Interviewer: The target is the phage gp6-like head-tail connector protein from Halopseudomonas xinjiangensis: MLITIEAAKAHLQMDHNDADAEITQLATEASLLVLDYLKKPAIEWQDEAGLPINVPGPVSVAVKLVLGEIFKNREAAADPLSLSVVRLLDRLREPTFA

The starting design is an 86-residue minibinder: SGFIEELIRRLYETFGGDPDYAEIFELFAEVLREAAEDISDEWLQDYYDLFEYVYEEYGDDEELMEARAQEVIDEIRLSAERARNQ

Predicted structure:
């Protein structure tokens, strides 16, 4: 995960612990989608325990936004790379970080 | 400083006419300008693009747009604070 479980729950406005396993899975999926799109290895922004480390602020926000889209669409079986998510990730692609 | 002033000018030209979001828009501009002393032009551009995305995608839902915009603003503040503490 590129964000903490606490940050993920705050973003989703989740004030209980009953869905922590699902939120962890979805936040991990959101993180992997962002890493794959940016062509970055997970070890760049995760420590050996898999906790987020030195994650750029813009990447952190992008993961939260992707998580929100995945969470909203989870019952609809929608493609996790929605048009909204793709447009967001296009703004963050490697050549634009110059 | 010229880069940040160009971003702020573009921000006002693009979003300055929407009274529904005037307060969050002004806060974003203030926080972005302040952060320009501490974070790179690349990250200023990234945060501007994220705010624009939030406005475009969530602008029909005022509560959601403002919540998402505030998340961008909070992250800018954290980025600037981290840069100062290095």
């Amino acid at each position: 995960m590129l964000i903490t479980i606490e940050a993920a729950k705050a973003h989703l406005q989740m004030d209980h612990n009953d869905a922590d396993a699902e939120i962890t899975q979805l936040a991990t999926e959101a993180s992997l989608l962002v890493l794959d799109y940016l062509k970055k290895p997970a070890i760049e922004w995760q420590d050996e325990a898999g906790l987020p480390i030195n994650v750029p602020g813009p990447v952190s926000v992008a993961v939260k936004l992707v998580l929100g889209e995945i969470f909203k669409n989870r019952e609809a079986a929608a493609d996790p790379l929605s048009l909204s998510v793709v447009r967001l990730l296009d703004r963050l692609r490697e050549p634009t970080f110059a | 400083s010229g880069f940040i002033e160009e971003l702020i000018r573009r921000l006002y030209e693009t979003f300055g006419g929407d009274p529904d979001y005037a307060e969050i828009f002004e806060l974003f501009a203030e926080v972005l300008r302040e952060a320009a002393e501490d974070i790179s032009d690349e990250w200023l551009q990234d945060y501007y693009d994220l705010f624009e995305y939030v406005y475009e995608e969530y602008g029909d839902d005022e509560e959601l747009m403002e919540a998402r915009a505030q998340e961008v603003i909070d992250e800018i503040r954290l980025s600037a604070e981290r840069a100062r503490n290095q």

Where do they meet?

Designer: The binder's third and fourth helices lie against a mostly helical face of the target. Target residues Pro58, Val61, Leu65, Leu88 and Leu92 form a nonpolar patch, bordered by His11, Lys64, Glu69, Ser84, Arg87 and Arg91. All structures and binding effects here are computed rather than measured, so they may be mistaken.

Interviewer: The mutations are all in the binder, and the first step is E42K/S79L. Glu42, in helix 3, grazes target Thr96, and Ser79, in helix 4, grazes target Gly57. Does this variant outperform the starting design?

Designer: No, it is predicted to underperform badly, and it finds no reliable placement on the target. One mutation reverses a charge and the other adds bulk, but such faint original contacts don't explain the loss.

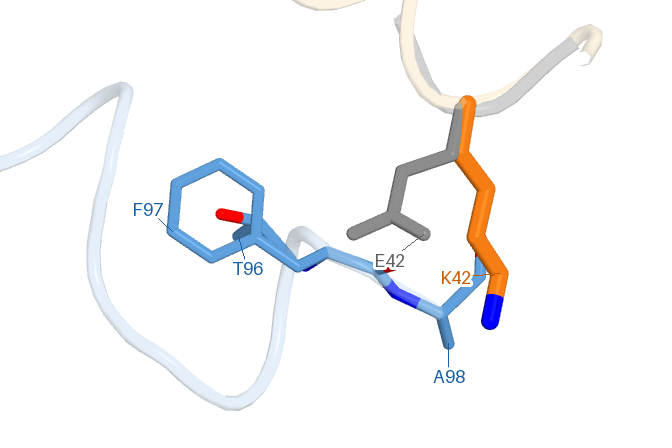
E42K overlaid on the earlier pose near target Thr96 and Phe97, with the old side chain gray, the new one orange and target residues blue. The close-ups each come from a single predicted structure, whose polar contacts are dashed; only those that persist from model to model count as bonds in the text.

Interviewer: E42W/D46Y changes Glu42 again, along with Asp46, which rests against target Pro58 and Leu92. Would switching improve our design?

Designer: No, it is a large predicted setback, with the docking left uncertain. Two bulky aromatics a helical turn apart may be more than this edge can accommodate.

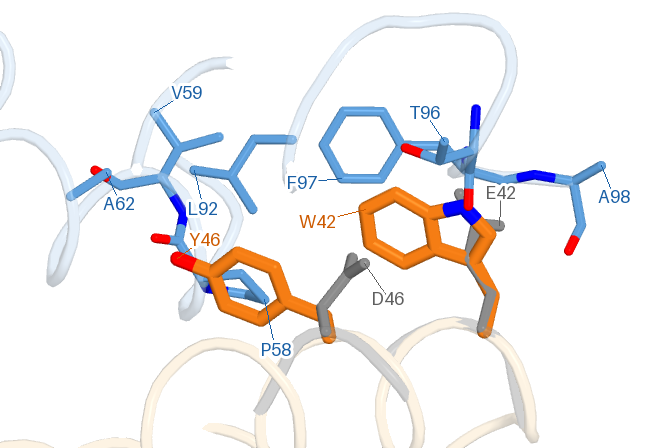
E42W/D46Y overlaid on the earlier pose near target Pro58, Leu92 and Thr96.

Interviewer: Binder Tyr47 lies on target Gly57 and Pro58, and Arg68, in helix 4, leans on target His11. Your verdict on Y47F/R68L?

Designer: Strongly detrimental in the prediction, and no clear binding mode emerges. The pair removes a hydroxyl and a positive charge together, so I can't assign the loss to either.

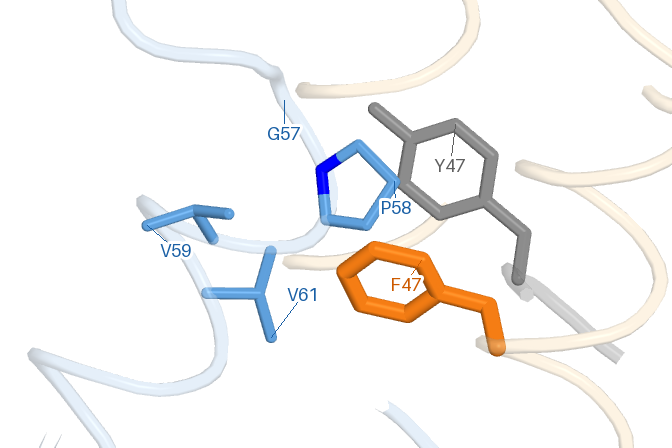
Y47F overlaid on the earlier pose beside target Gly57 and Pro58.

Interviewer: In D49G/R68H, Asp49 starts against target Arg91, and Arg68 against target His11. Does this variant bind more tightly?

Designer: Yes, it is predicted to, and it becomes the best design so far. Gly49 only brushes Arg91, while His68 settles on target Leu65, as does binder Val54. Binder Tyr53 stops packing against Ser84 but still hydrogen-bonds to it. Better coverage of nonpolar Leu65 may explain the gain, though either mutation could be responsible.

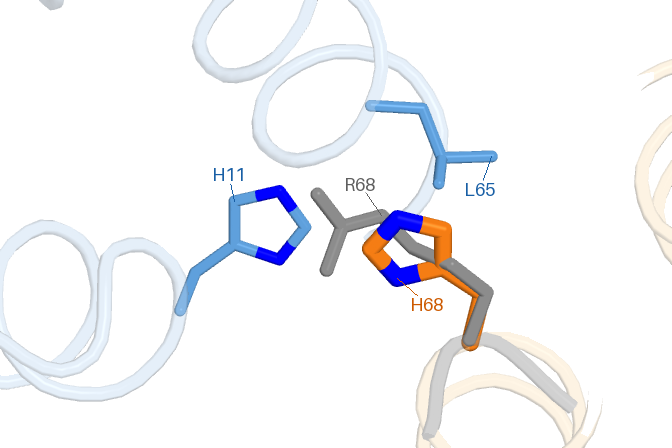
R68H with target His11 and Leu65.

Interviewer: Building on that, we have Y53Q/H68E. Tyr53 covers target Leu65, Arg87 and Leu88 and bonds to Ser84, while His68 sits on Leu65. A help, a hindrance or neither?

Designer: A major hindrance, the prediction says, leaving no dependable pose. Both rings over Leu65 give way to flexible polar side chains, which probably cover a hydrophobic surface poorly.

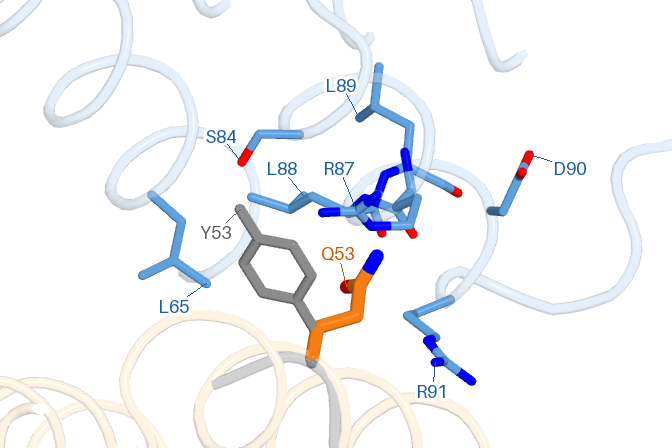
Y53Q overlaid on the earlier pose near target Leu65, Ser84, Arg87 and Leu88.

Interviewer: Y47R/L50Q replaces Tyr47, on target Gly57 and Pro58, and Leu50, nestled among target Pro58, Val61, Ala62 and Leu92. Is it fair to say this beats the best design so far?

Designer: No, it is expected to fall far short, and its position on the target is unresolved. Burying charged or polar groups means stripping away their water, and this nonpolar patch likely offers little in return.

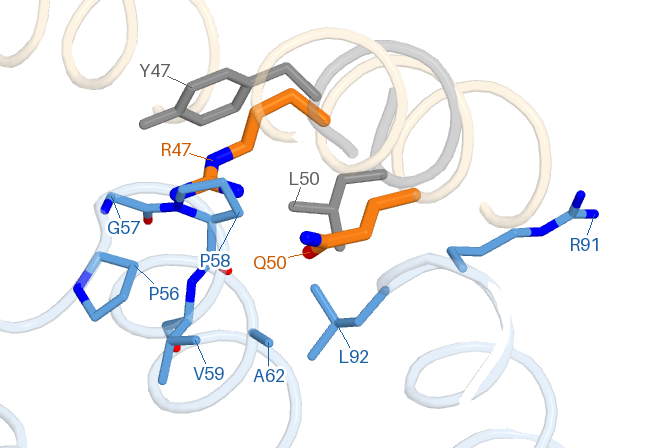
Y47R/L50Q overlaid on the earlier pose around target Pro58, Ala62 and Leu92.

Interviewer: With D46Y/Y47L, Asp46 on target Pro58 and Leu92 becomes aromatic, and Tyr47 on Gly57 and Pro58 becomes aliphatic. Would that swap be an improvement?

Designer: No, the model shows a severe setback. Tyr46 keeps both contacts and adds target Val59, and binder Gln45 reaches target Phe97, but Leu47 keeps only Pro58. Leucine may cover the shallow surface at Gly57 less well than a flat ring. Tyr46 is also suspect, having appeared in an earlier losing pair.

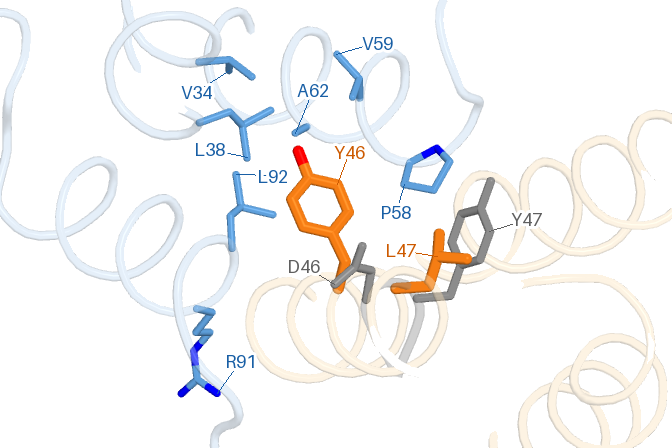
D46Y/Y47L with target Pro58, Val59 and Leu92.

Interviewer: Binder Glu57 hydrogen-bonds to target Ser84 and forms a salt bridge with Arg87, though it sits near negatively charged Glu69. Binder Glu71 packs against target His11 and hydrogen-bonds to it. How do you judge E57V/E71R?

Designer: Very detrimental, as computed. Val57 merely skims Glu69, while Arg71 stays against His11 and hydrogen-bonds to the backbone of target Ala10. Relieving the repulsion apparently doesn't repay the lost polar bonds, and Arg71 also brings positive charge toward target Lys64.

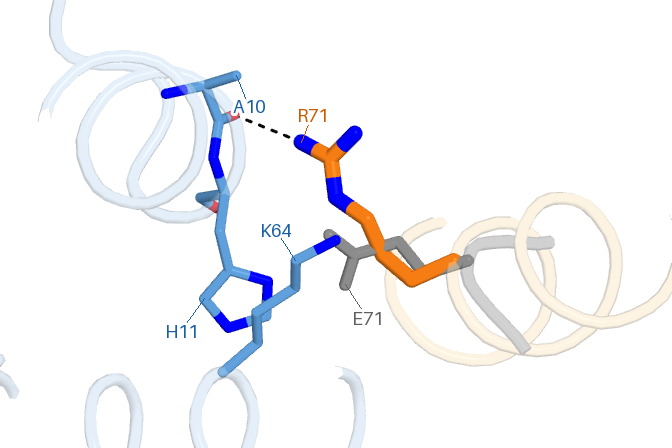
E71R with target Ala10, His11 and Lys64.

Interviewer: H68F/E75L changes two helix 4 residues, His68 on target Leu65 and Glu75 on target Gly57 and Val61. Is binding tighter?

Designer: No, predicted binding is much weaker, with no settled pose. Nonpolar replacements look reasonable here, but Glu75 pairs with target Lys64 in the starting design, and leucine can't do that. This may be part of the cost.

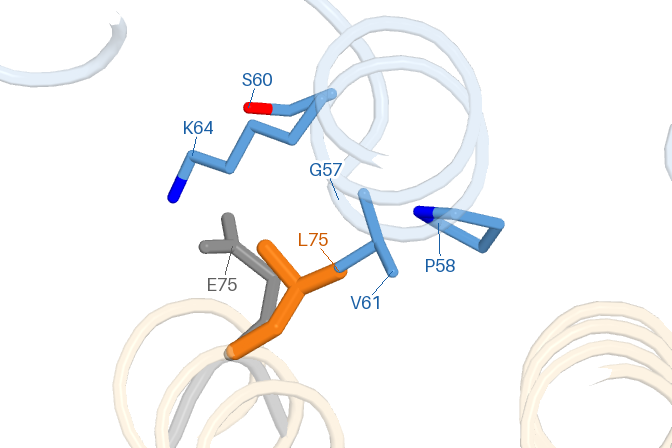
E75L overlaid on the earlier pose near target Gly57, Val61 and Lys64.

Interviewer: Binder Glu56 forms a salt bridge with target Arg91, and Ser79 lightly touches target Gly57. Does E56A/S79T help, hinder or do neither?

Designer: It hinders greatly in the model, which can't place the binder with confidence. Losing the salt bridge is a plausible cause, although threonine also suits a helix poorly.

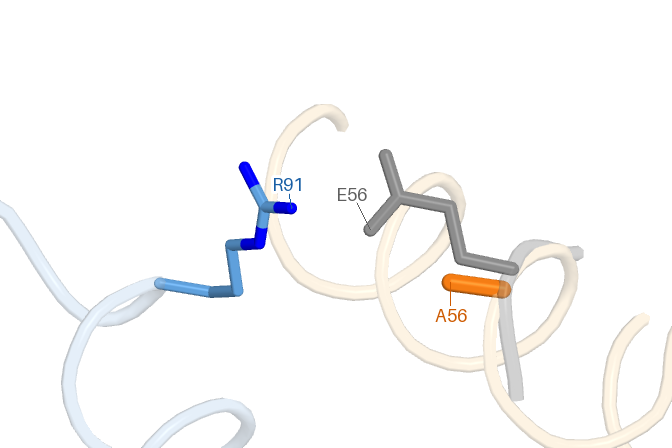
E56A overlaid on the earlier pose beside target Arg91.

Interviewer: L50Y/E71L alters Leu50, on the target's Pro58 and Val61 patch, and Glu71, bonded to target His11. Does it outperform the best design so far?

Designer: No, it is predicted to do far worse, without a trustworthy binding mode. Tyrosine may be too large for the space at position 50, and Leu71 can't keep the side-chain hydrogen bond.

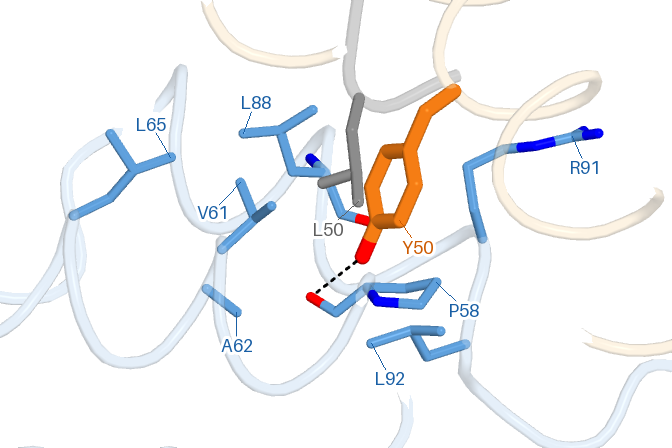
L50Y among target Pro58, Val61, Ala62 and Leu92.

Interviewer: W43I/L50Y pairs that same Leu50 mutation with a change at Trp43, which lies over target Pro56 and Pro58. Would we gain by switching?

Designer: No, I'd expect a large setback, and the pose is again uncertain. Aromatic rings stack well on proline, which isoleucine can't reproduce. Tyr50 now features in two losing pairs, consistent with crowding but not proof of it.

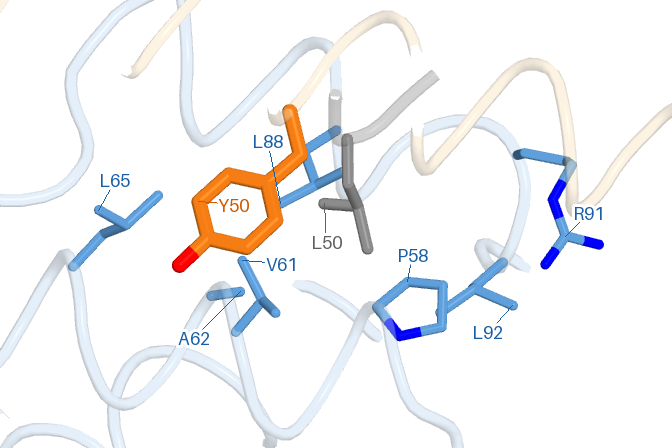
L50Y with target Pro58, Val61, Leu88 and Leu92.

Interviewer: What is the verdict on Y47M/E56Q? Tyr47 covers target Gly57 and Pro58, and Glu56 pairs with target Arg91.

Designer: Markedly detrimental, by prediction. Met47 touches the same residues, Gln56 hydrogen-bonds to Arg91, and binder Tyr53 loses its packing on target Arg87. The partners change little, so the cost may lie in trading a rigid ring for a flexible chain and a salt bridge for a neutral bond.

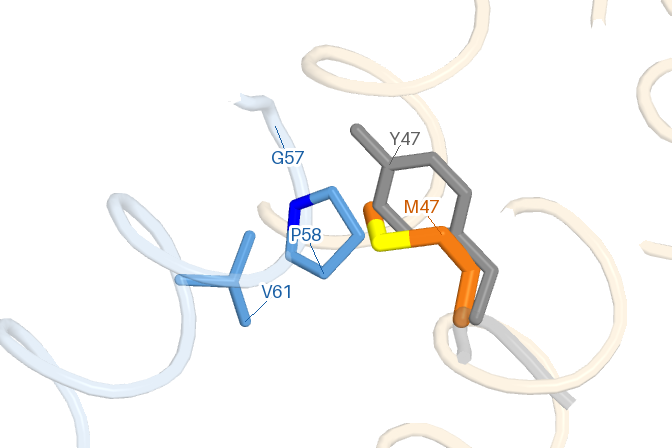
Y47M with target Gly57, Pro58 and Val61.

Interviewer: E71Q/E75H replaces Glu71, at target His11, and Glu75, on target Gly57 and Val61. Does the variant hold on more tightly?

Designer: No, its modelled binding is far weaker, and no convincing complex forms. Glutamine can still hydrogen-bond, so I suspect the loss of two negative charges near target Lys64, or a poor fit for histidine.

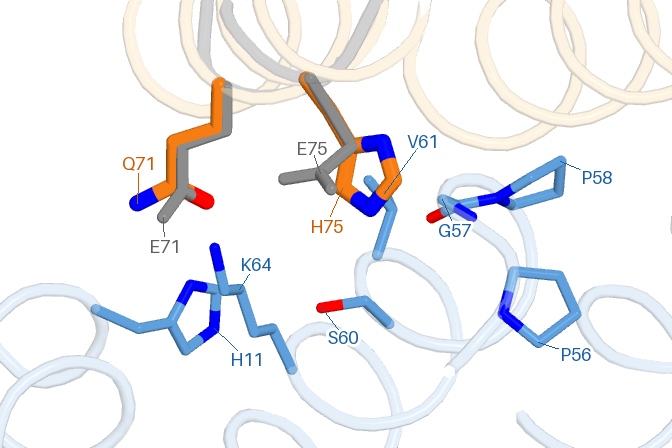
E71Q/E75H overlaid on the earlier pose near target His11, Val61 and Lys64.

Interviewer: In Y47R/E52L, the outgoing residues are Tyr47, on target Gly57 and Pro58, and Glu52, salt-bridged to target Arg91. Help, hindrance or neither?

Designer: A serious predicted hindrance, with the binder's placement in doubt. The pair puts a charge on nonpolar surface and takes one away from Arg91, and either mismatch could account for it.

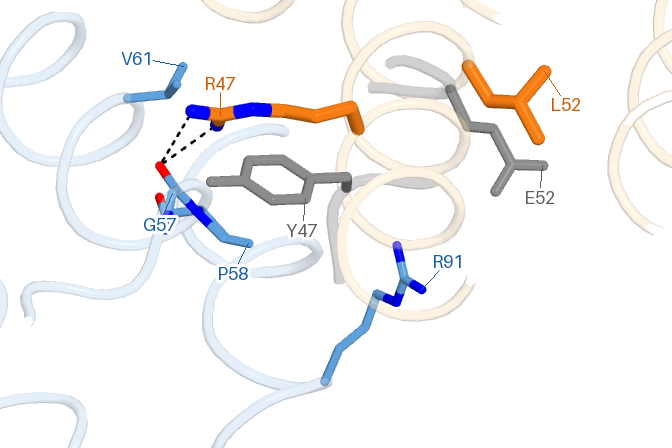
Y47R/E52L with target Gly57, Pro58 and Arg91.

Interviewer: L50A/E75L changes Leu50 and Glu75, which both touch target Val61. Would it be accurate to call this the stronger design?

Designer: No, it is computed to be much weaker and lacks a well-defined pose. Alanine probably leaves a gap over the nonpolar patch, and Leu75 again rules out pairing with target Lys64.

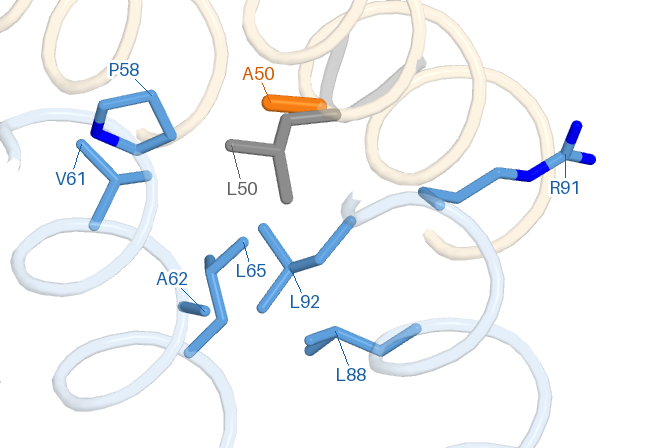
L50A overlaid on the earlier pose among target Pro58, Val61, Ala62 and Leu92.

Interviewer: Y47F/L50I involves Tyr47, on target Gly57 and Pro58, and Leu50, on target Pro58, Val61, Ala62 and Leu92. Would adopting it improve things?

Designer: Yes, it is a predicted improvement and becomes the best design so far. Phe47 keeps the tyrosine's contacts, Ile50 trades Ala62 for target Leu88, and binder Val54 leaves target Leu65. Both mutations preserve size and nonpolar character, so they may refine the fit. Y47F lost earlier alongside R68L, which suggests the trouble there was Leu68 or the different background.

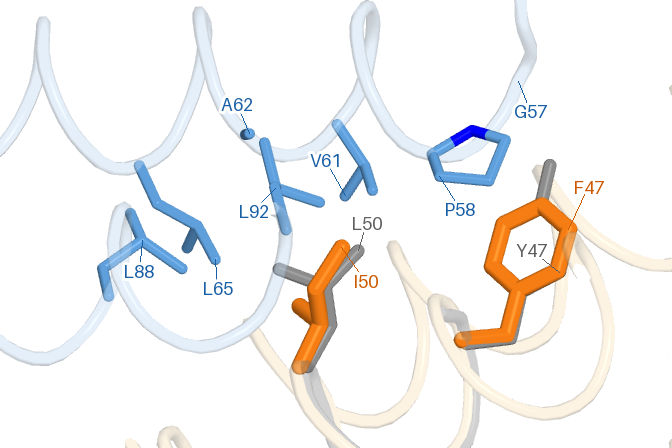
Y47F/L50I with target Gly57, Pro58, Val61, Leu88 and Leu92.

Interviewer: On that design, how do you rate Y53I/E75G? Tyr53 covers target Leu65, Arg87 and Leu88 and bonds to Ser84. Glu75 lies on target Gly57 and Val61 and pairs with Lys64.

Designer: Heavily detrimental, the model suggests. Ile53 touches Leu88 and Arg91 but loses the Ser84 bond, and Gly75 hardly reaches Val61. Binder Glu71 takes over Lys64 and Glu57 packs on Arg87, but binder Asp46 slips off Leu92 and Ile50 off Leu88. The smaller side chains seem to loosen the packing more than the new contacts can offset.

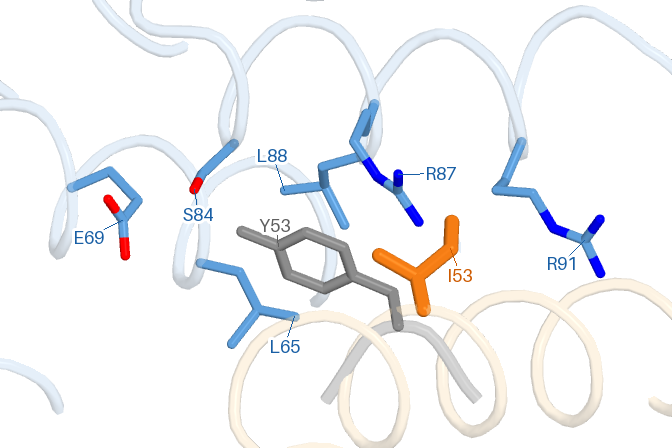
Y53I with target Leu65, Ser84, Leu88 and Arg91.

Interviewer: For Q45E/D46Q, Gln45 just brushes target Glu94 and Pro95, and Asp46 rests on target Pro58 and Leu92. Does it bind more tightly than the best design so far?

Designer: Yes, tighter binding is predicted, so both mutations stay. Glu45 makes no lasting target contact, and Gln46 keeps Pro58 and Leu92. A neutral amide may suit that nonpolar spot better than a carboxylate, but the contacts alone don't explain the gain.

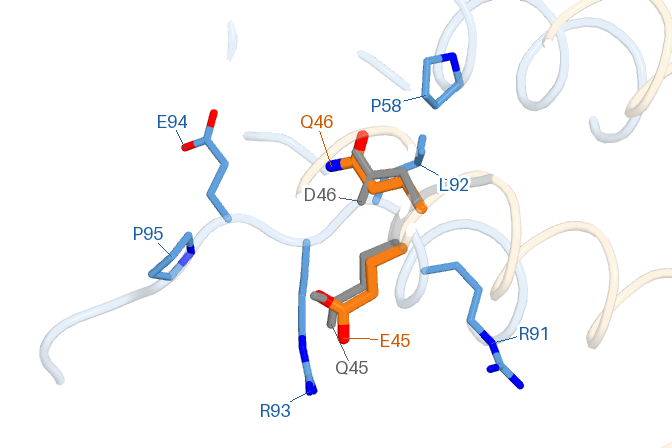
Q45E/D46Q with target Pro58, Leu92, Glu94 and Pro95.

Interviewer: Which design comes out best overall?

Designer: That one, carrying Q45E/D46Q/Y47F/D49G/L50I/R68H. It is predicted to bind far better than the starting design, with a confidently modelled interface. Its sequence is: SGFIEELIRRLYETFGGDPDYAEIFELFAEVLREAAEDISDEWLEQFYGIFEYVYEEYGDDEELMEAHAQEVIDEIRLSAERARNQ

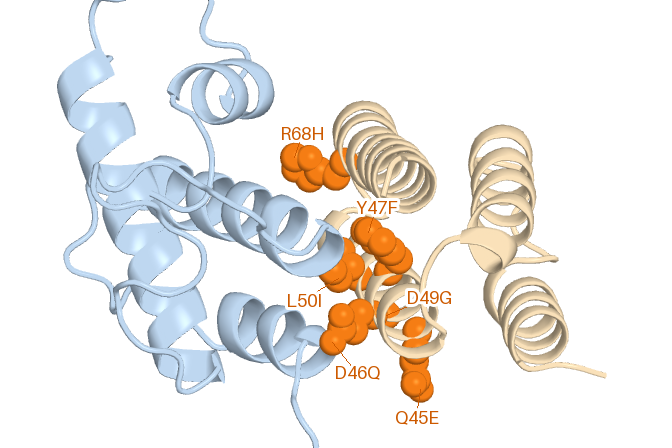
The whole final complex, with the target pale blue, the binder pale orange and side chains that differ from the start as orange spheres.

Interviewer: So what does this target want from a binder?

Designer: The predictions favor a closely fitted nonpolar center, though every mutation came in a pair, so single preferences are inferences. On the binder, that means Trp43 and Phe47 over the target's Pro56 to Pro58 stretch, neutral Gln46 beside Leu92, and a medium aliphatic such as Ile50 against Val61 and Leu88. Binder Tyr53 supplies both packing on Leu88 and a hydrogen bond to Ser84, while His68 covers Leu65.

Around that center they favor acidic side chains: binder Glu52, Glu56 and Glu57 for target Arg87 and Arg91, Glu71 for His11, and Glu75 for Lys64. Binder Tyr58 adds a hydrogen bond to target Glu69. They argue against stripping those glutamates, giving up the aromatic rings at binder positions 43, 47 and 53, placing tyrosine at 46, or making position 50 bulky, tiny or polar.